# Designing a nanobody against a DUF721 domain

A glutamate stands at the edge of a greasy patch on a DUF721 domain-containing protein from a Bacteroidota bacterium. Beside it, helices present leucines, isoleucines and methionines, with lysines around the rim. This site was the target for a nanobody of 112 residues. The structures and binding effects described here were all computed, and none was measured.

Target sequence: MKKGNQKTLGDAIEEYLKAFRLDGKLAETRAISSWEKLMGPAISKHTKSIYIKNKTLYISFDSAVLRKELSFAKDKIKSMLNKEAGIEVITEVFLS

Starting nanobody: EVQLVESGGGLVQAGGSLRLSCVASGINISSSILAWYRQPPGNERDWVATILPRSTYYADSVKGRFTVSRDNAKNTLYLQMNSLEPEDTATYYCWDFYYDIWGQGTLVTVSS

This is the structural model for those sequences.
């Protein structure tokens, strides 16, 4: 840290936390963008929304049959998307 | 331990039909999520179809011409390909979602 504008310890910690948060958001984006690749376009077209909040993956579908069938694969979905993210961005999966 | 082995590829005339097989071992296909992919010469793998225990999904380019089915007694996944076109020429692979494994592929060549 430098200058007549020297950063305090608090400033340095805040900058580190912002960088860490951005890296986590990029990893979340990689996980979400891999969904179509992993499941194929037709299944992803039945996906109404997909996002991560507080390490929970939320996926909604326009097909109750698809939602029910994928509910048995929640752990595998989590595992595959975390692998694509490179770090653990998902600890729970919620299908609606 | 877990293996997928594709067979049934070959040379076929445009407009013809061919049935591919994917024999699975080490998994029970009746409860599996399985898919067919194909890799045209010099191109990336393309998704063809996915079968779940109670539903099946197809790429738009093959919908109405290709049908996926399974024979639980033989632990075998089938791809029935009808009205084949030269654009269907590719190496066809089956893939298991749960184990993330691929078969070795079977070549289909459609001549005009």
């Amino acid at each position: 840290m430098k200058k007549g504008n020297q950063k305090t310890l608090g400033d340095a910690i805040e900058e580190y936390l912002k960088a860490f948060r951005l890296d986590g958001k990029l990893a979340e984006t990689r996980a979400i963008s891999s969904w179509e690749k992993l499941m194929g376009p037709a299944i992803s077209k039945h996906t109404k929304s997909i996002y991560i909040k507080n390490k929970t993956l939320y996926i909604s579908f326009d097909s109750a049959v698809l939602r029910k069938e994928l509910s048995f694969a929640k752990d595998k979905i989590k595992s595959m998307l975390n692998k694509e993210a490179g770090i653990e961005v998902i600890t729970e999966v919620f299908l609606s | 331990e877990v293996q997928l082995v594709e067979s049934g590829g070959g040379l076929v005339q445009a407009g013809g039909s061919l049935r591919l097989s994917c024999v699975a071992s080490g998994i029970n296909i009746s409860s599996s999520i399985l898919a067919w992919y194909r890799q045209p010469p010099g191109n990336e793998r393309d998704w063809v179809a996915t079968i779940l225990p109670r539903s099946t999904y197809y790429a738009d380019s093959v919908k109405g011409r290709f049908t996926v089915s399974r024979d639980n007694a033989k632990n075998t996944l089938y791809l029935q390909m009808n009205s084949l076109e030269p654009e269907d020429t590719a190496t066809y692979y089956c893939w298991d979602f749960y184990y993330d494994i691929w078969g070795q592929g079977t070549l289909v060549t459609v001549s005009s």

Residues are numbered sequentially along each chain, without an antibody numbering scheme. In the starting model, the nanobody's CDR2 loop covered the target's glutamate, Glu69, and its hydrophobic neighbors. CDR3 lay against the target's Met39, Lys76, Ile77 and Met80, while framework Trp47 rested on the target's Gly40, Pro41 and Ala42. A script chose the mutations, all in the nanobody, and each trial was built on and compared with the best design so far, the incumbent.

1. Changing leucine 52 to isoleucine was predicted to weaken binding. In CDR2, Leu52 had packed against the target's Glu69 and Leu70, whereas the variant could not be placed on the target with confidence. Isoleucine is just as greasy but branches nearer the backbone, so shape may have mattered. The starting design remained the incumbent.

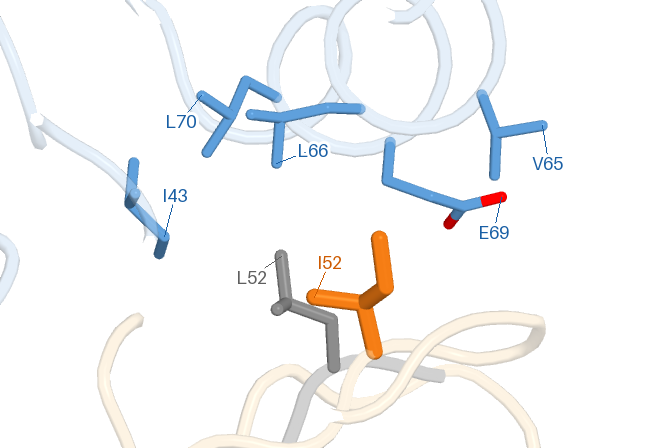
Leucine 52 to isoleucine near the target's Glu69 and Leu70, with the old side chain in gray, the new one in orange and target residues in blue. These views use one predicted model apiece and draw its polar contacts as dashes; the description keeps to bonds found in a majority of the models.

2. Leucine 52 to isoleucine, tyrosine 57 to asparagine and aspartate 100 to arginine together came out far behind in the prediction. Tyr57 of CDR2 had covered the target's Ala42, Ile43, His46 and Leu66, and Asp100 of CDR3 had formed a salt bridge with its Lys83. No reliable pose emerged. A lost ring and a reversed charge could both have added to the cost of the isoleucine, and the set was discarded.

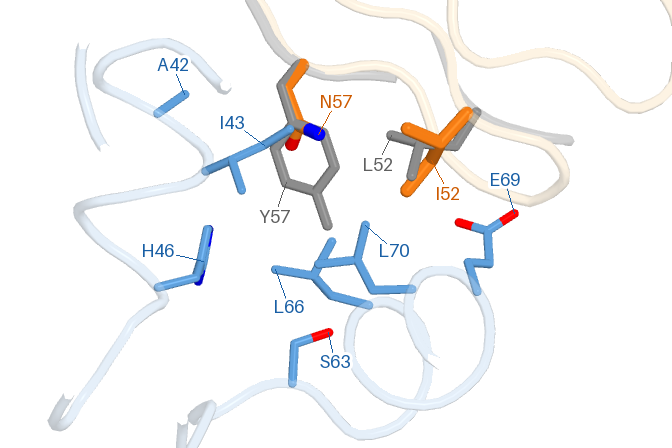
Tyrosine 57 to asparagine and leucine 52 to isoleucine, laid onto the earlier pose near the target's Ile43, Leu66 and Leu70.

3. With tyrosine 57 to aspartate alone, predicted affinity decreased sharply. The new contacts were uncertain, but a short, charged side chain seems a poor substitute for a ring lying on the target's Ala42, Ile43 and Leu66. Tyr57 stayed.

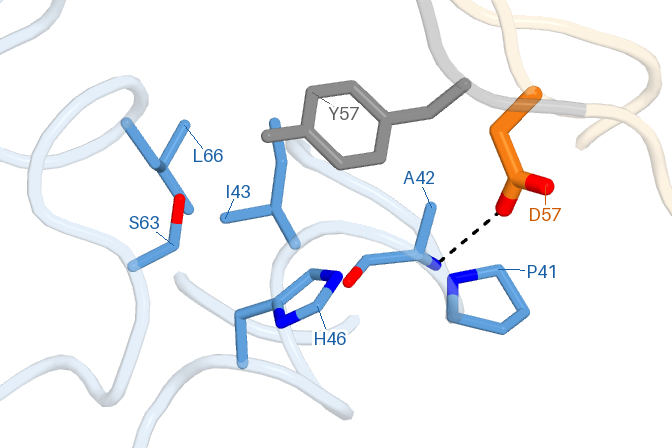
Tyrosine 57 to aspartate beside the target's Ala42, Ile43, His46 and Leu66.

4. Tyrosine 57 to leucine was predicted to destabilize the complex greatly, and left no trustworthy pose. Leucine is hydrophobic, so greasiness alone was apparently not enough. Spanning the target's surface from Ala42 to Leu66 may have required tyrosine's broad, flat ring, which was retained.

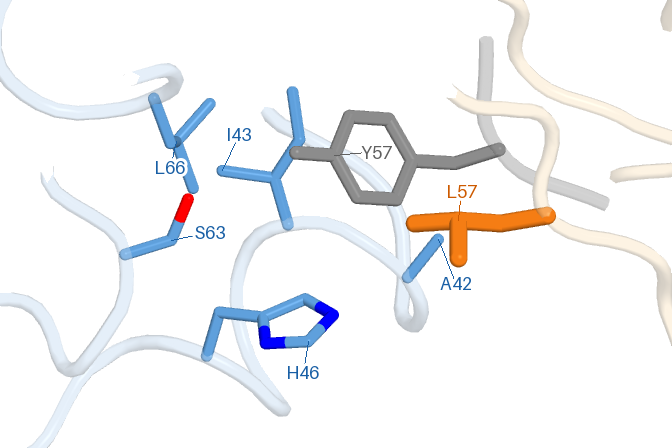
Tyrosine 57 to leucine, with the target's Ala42, Ile43, His46 and Leu66.

5. The variant with serine 55 to histidine was expected to be a weaker binder. Ser55, in CDR2, had made a hydrogen bond to the target's Glu69. Histidine can also donate one, but its bulky ring demands a different geometry. The model could not settle where this variant sat, and the incumbent held.

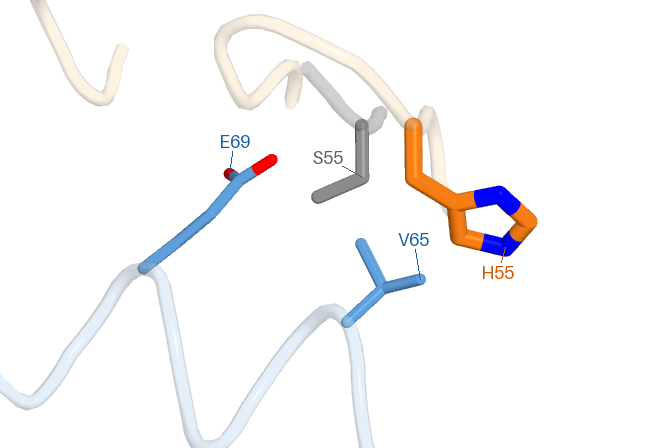
Serine 55 to histidine next to the target's Val65 and Glu69.

6. Serine 55 to asparagine came out behind in the prediction. An amide is smaller than histidine's ring but still reaches farther than serine's hydroxyl. With the pose in doubt, there was no evidence that it took over the bond to the target's Glu69, and it was dropped.

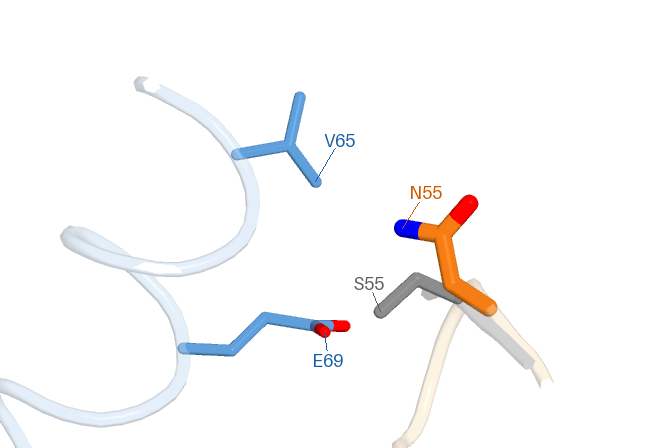
Serine 55 to asparagine alongside the target's Val65 and Glu69.

7. Combining leucine 52 to phenylalanine, proline 53 to phenylalanine and serine 55 to threonine was predicted to weaken binding. All of the original residues had met the target's Glu69, though Pro53 only grazed it. Adding two rings while removing a rigid proline could have reshaped CDR2, but no dependable structure showed this and no single mutation could be blamed. None was kept.

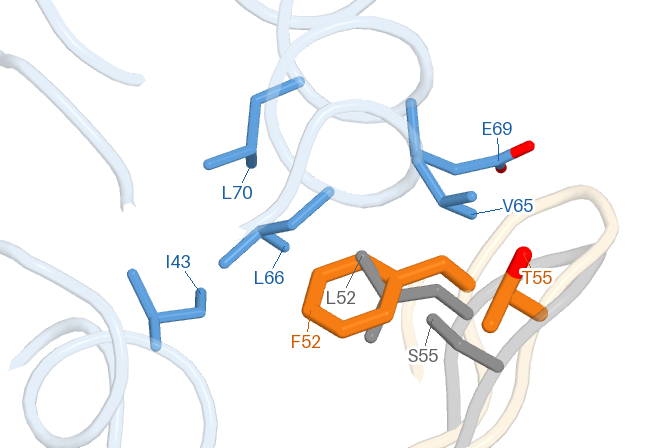
Leucine 52 to phenylalanine and serine 55 to threonine near the target's Val65, Glu69 and Leu70.

8. Predicted affinity decreased with threonine 50 to leucine. Thr50, at the base of CDR2, had packed on the target's Ile43, which would seem a natural partner for leucine. The larger side chain may have lacked room, although the uncertain pose left that a guess. Threonine remained.

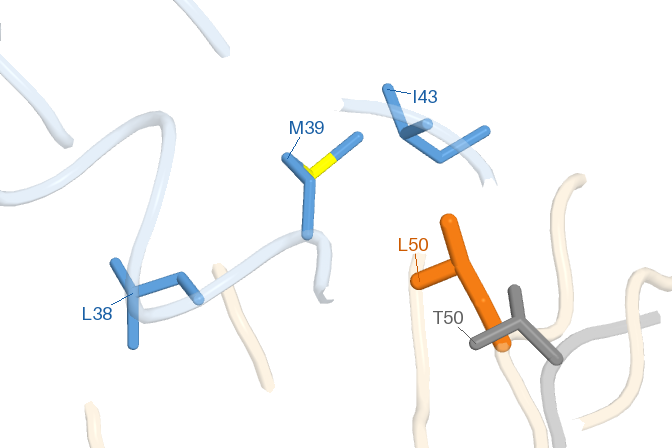
Threonine 50 to leucine by the target's Leu38, Met39 and Ile43.

9. Serine 55 to tyrosine with tyrosine 57 to threonine was expected to give a much weaker binder. The pair removed both the serine that bonded to the target's Glu69 and the ring over its Ile43 and Leu66, and no clear binding mode replaced them. A tyrosine two positions away apparently could not stand in for Tyr57, so the incumbent was unchanged.

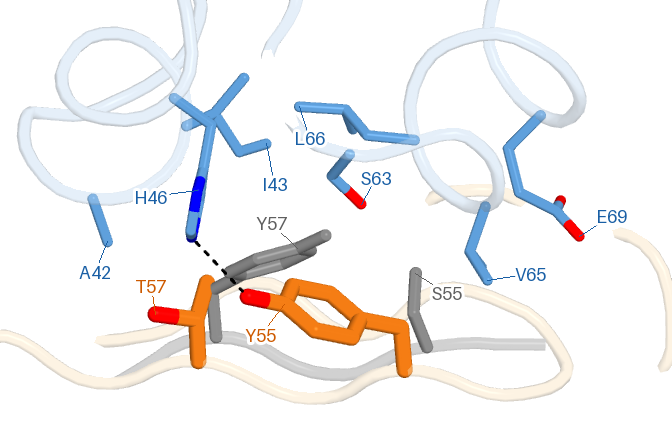
Tyrosine 57 to threonine and serine 55 to tyrosine near the target's Ile43, Leu66 and Glu69.

10. Serine 55 to glycine was predicted to weaken binding severely. Glycine has no side chain with which to bond to the target's Glu69 or pack on anything else, and it makes a loop more flexible. Either effect might explain the result, though the variant's placement was too uncertain to tell. It was rejected.

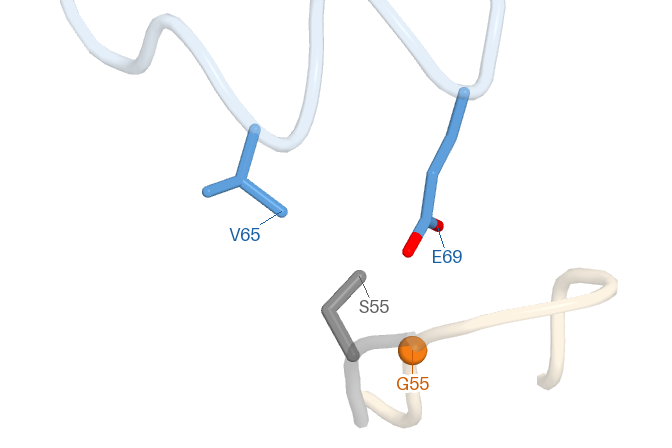
Serine 55 to glycine, shown with the target's Val65 and Glu69.

11. Threonine 50 to aspartate, arginine 54 to alanine and serine 55 to glutamate were jointly predicted to destabilize the complex. Arg54 of CDR2 had packed on the target's Glu69 and hydrogen-bonded to it through the backbone. The mutations made the loop more negative opposite that glutamate and put a charge where Thr50 had met the target's Ile43. Repulsion was a plausible cause, unconfirmed by any firm pose, and the set was abandoned.

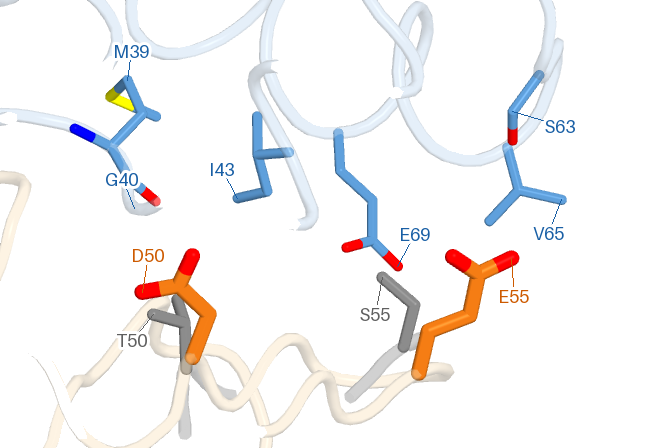
Threonine 50 to aspartate and serine 55 to glutamate near the target's Ile43 and Glu69.

12. Leucine 52 to glutamate came out far behind in the prediction, with no credible pose. In the leucine's old place, a carboxylate would face both the like charge of the target's Glu69 and the nonpolar Leu70. That double mismatch may be why it fared worse than isoleucine. Leu52 stayed.

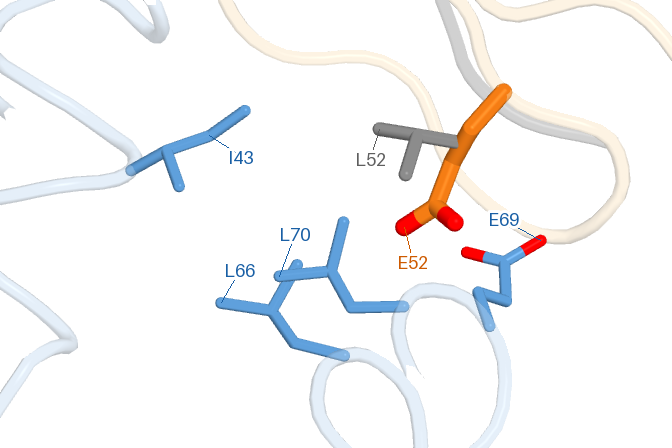
Leucine 52 to glutamate, laid onto the earlier pose beside the target's Glu69 and Leu70.

13. Pairing tyrosine 57 to isoleucine with aspartate 100 to leucine decreased predicted affinity. The variant gave up the ring over the target's Ile43 and the charge that paired with its Lys83. The setback was milder than with other Tyr57 replacements, but without a reliable structure the contacts could not say why. The incumbent stood.

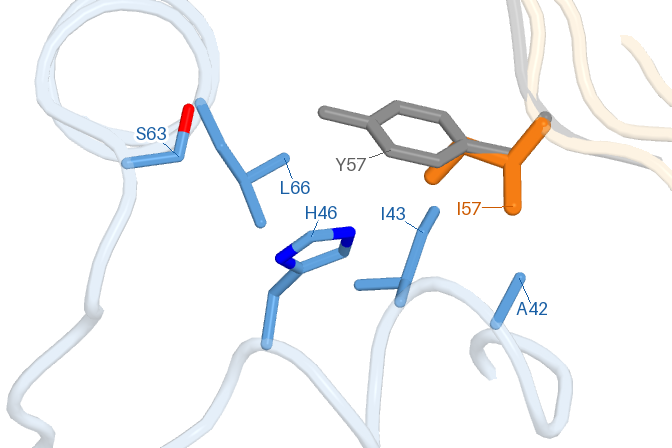
Tyrosine 57 to isoleucine, laid onto the earlier pose near the target's Ala42, Ile43, His46 and Leu66.

14. Tyrosine 57 to arginine plus phenylalanine 97 to tyrosine was predicted to destabilize the complex markedly. Phe97 of CDR3 had nestled among the target's Met39, Lys76, Ile77 and Met80, where an added hydroxyl might be awkward. The pose was unresolved, however, and losing Tyr57 could have accounted for the whole decline. Neither mutation went forward.

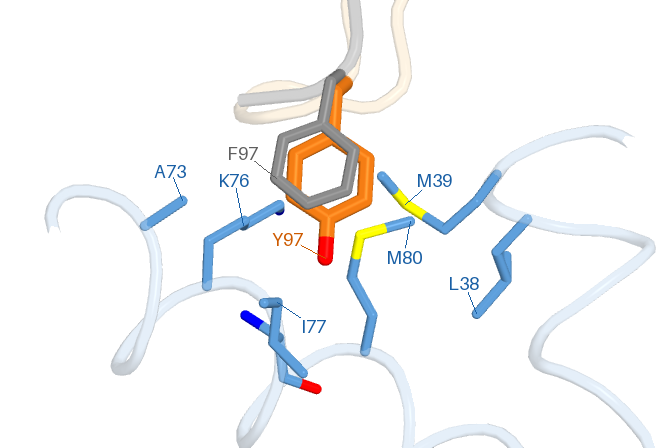
Phenylalanine 97 to tyrosine, laid onto the earlier pose among the target's Met39, Lys76, Ile77 and Met80.

15. Serine 55 to leucine, tryptophan 95 to histidine and tyrosine 98 to tryptophan together came out far ahead in the prediction, and the nanobody shifted on the target. In CDR3, Tyr98 had met only the target's Lys76, by packing and a backbone hydrogen bond. Trp98 spread across Ala73, Lys76, Ile77 and Met80, a largely nonpolar face well suited to its bigger ring. His95 made no consistent contact, whereas Trp95 had packed on Met80.

In CDR2, Leu55 traded serine's hydrogen bond for packing on the target's Val65 and Leu66, and Arg54 gained a salt bridge to Glu69. Thr50 and Tyr57 lost the target's Ile43, and Trp47 lost its Gly40. The new hydrophobic contacts plausibly outweighed these losses, though no mutation could be credited alone. This design became the incumbent.

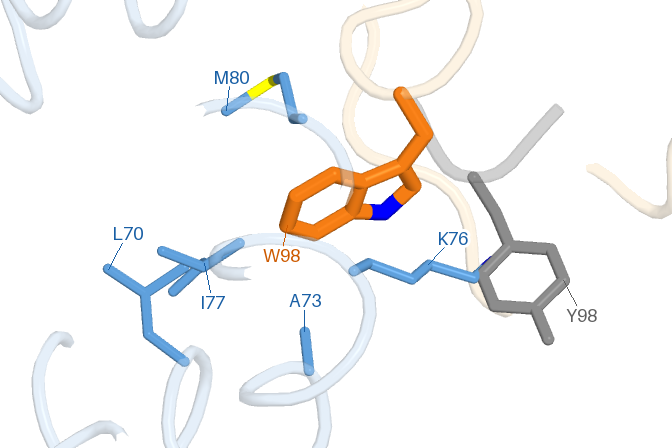
Tyrosine 98 to tryptophan against the target's Ala73, Lys76, Ile77 and Met80.

16. Isoleucine 33 to tyrosine with leucine 55 to serine left predicted affinity about the same. Ile33 of CDR1 had packed on the target's Ile43, whereas Tyr33 packed on Leu70 and hydrogen-bonded to the backbone of Glu69. The restored Ser55 merely brushed Val65 and Glu69. Elsewhere, Phe97 picked up the target's Ile43, Arg54 lost its salt bridge, and Tyr57 left the target's His46. Gains and losses may have canceled, and the incumbent kept Ile33 and Leu55.

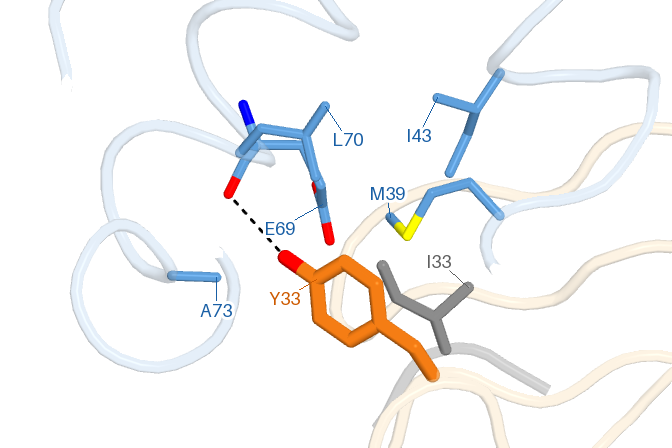
Isoleucine 33 to tyrosine near the target's Ile43, Glu69 and Leu70.

17. Proline 53 to tyrosine with arginine 54 to lysine was predicted to strengthen binding. Tyr53 packed on the target's Glu69, as proline had, but Lys54 scarcely reached it, giving up arginine's packing, backbone hydrogen bond and salt bridge. Those local changes did not explain the gain. It may have come from resettling elsewhere: Ile33 gained the target's Met39, Leu52 its Leu70 and Phe97 its Gly40, although Trp98 slipped off Ile77. Both mutations entered the incumbent.

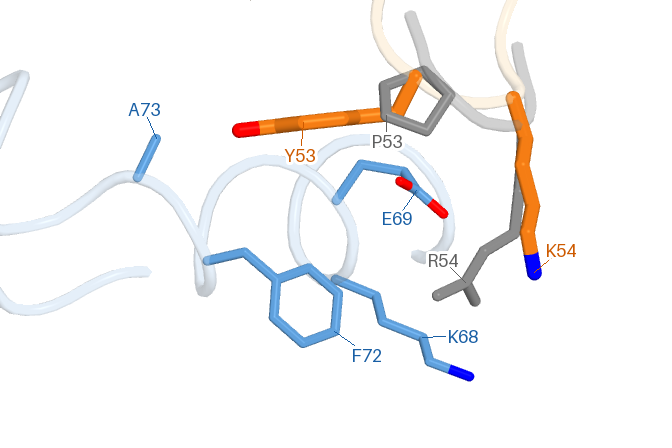
Arginine 54 to lysine and proline 53 to tyrosine near the target's Lys68, Glu69 and Phe72.

18. The variant with phenylalanine 97 to serine was expected to be a stronger binder. Phe97 had by then moved onto the target's Leu38, Met39, Gly40 and Pro41, where a helix ends. Ser97 instead hydrogen-bonded to the backbone of Leu38, while Trp98 lost its own bond to that backbone and regained Ile77. Helix ends often expose backbone carbonyls, so a small hydroxyl may have suited the spot and left Trp98 room to settle. Leu52 lost the target's Ile43, and Asp100 packed on Leu38 but came close to the like-charged Glu84. The serine was kept.

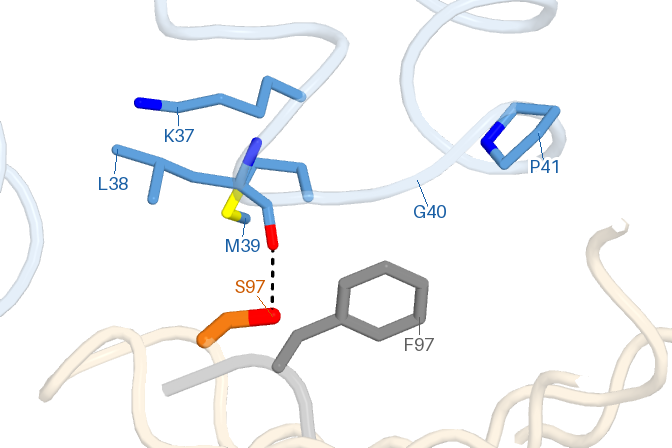
Phenylalanine 97 to serine beside the target's Leu38, Met39, Gly40 and Pro41.

That last incumbent was the best design overall, with a confidently modelled interface, and it was expected to be a much stronger binder than the start. It carried Tyr53, Lys54, Leu55, His95, Ser97 and Trp98.

Final nanobody: EVQLVESGGGLVQAGGSLRLSCVASGINISSSILAWYRQPPGNERDWVATILYKLTYYADSVKGRFTVSRDNAKNTLYLQMNSLEPEDTATYYCHDSWYDIWGQGTLVTVSS

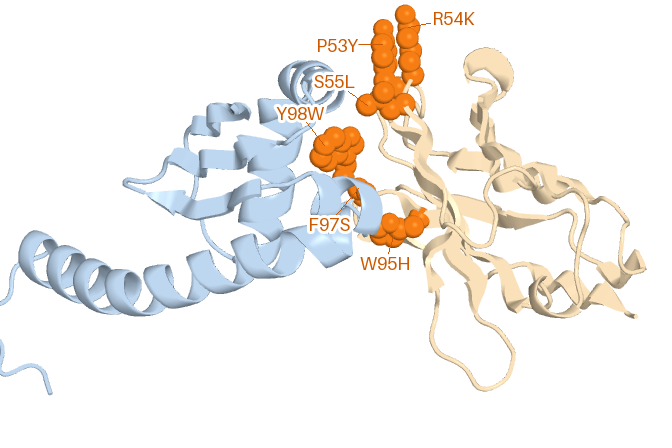
The whole final complex, with the target in pale blue, the nanobody in pale orange and side chains that differ from the start as orange spheres.

For this target, the predictions favored broad hydrophobic coverage with a well-placed polar contact. The nanobody's Trp98 supplied a large ring for the target's Met39, Ala73, Lys76, Ile77 and Met80. Leu52 covered the target's Leu70, and Leu55 its Val65, Leu66 and Glu69, although the separate contribution of Leu55 was never established. Ile33 lay on the target's Met39 and Ile43, Trp47 on its Pro41 and Ala42, and His95 on its Leu38. In the shifted pose, position 97 did better with a small hydrogen-bonding side chain than with phenylalanine. The target's Glu69 could be met by packing, from Tyr53 and Leu55, without a salt bridge.

The predictions argued against replacing Tyr57, though that was tested only in the starting pose and the ring finally packed on just the target's Ala42. In that starting pose they also disfavored isoleucine at 52, leucine at 50, and glycine, histidine or asparagine at 55. Acidic side chains in CDR2, facing the target's Glu69 and its greasy neighbors, came out behind whenever they were tried. The nanobody's Asp100, left near the target's Glu84, remained a possible liability of the same kind.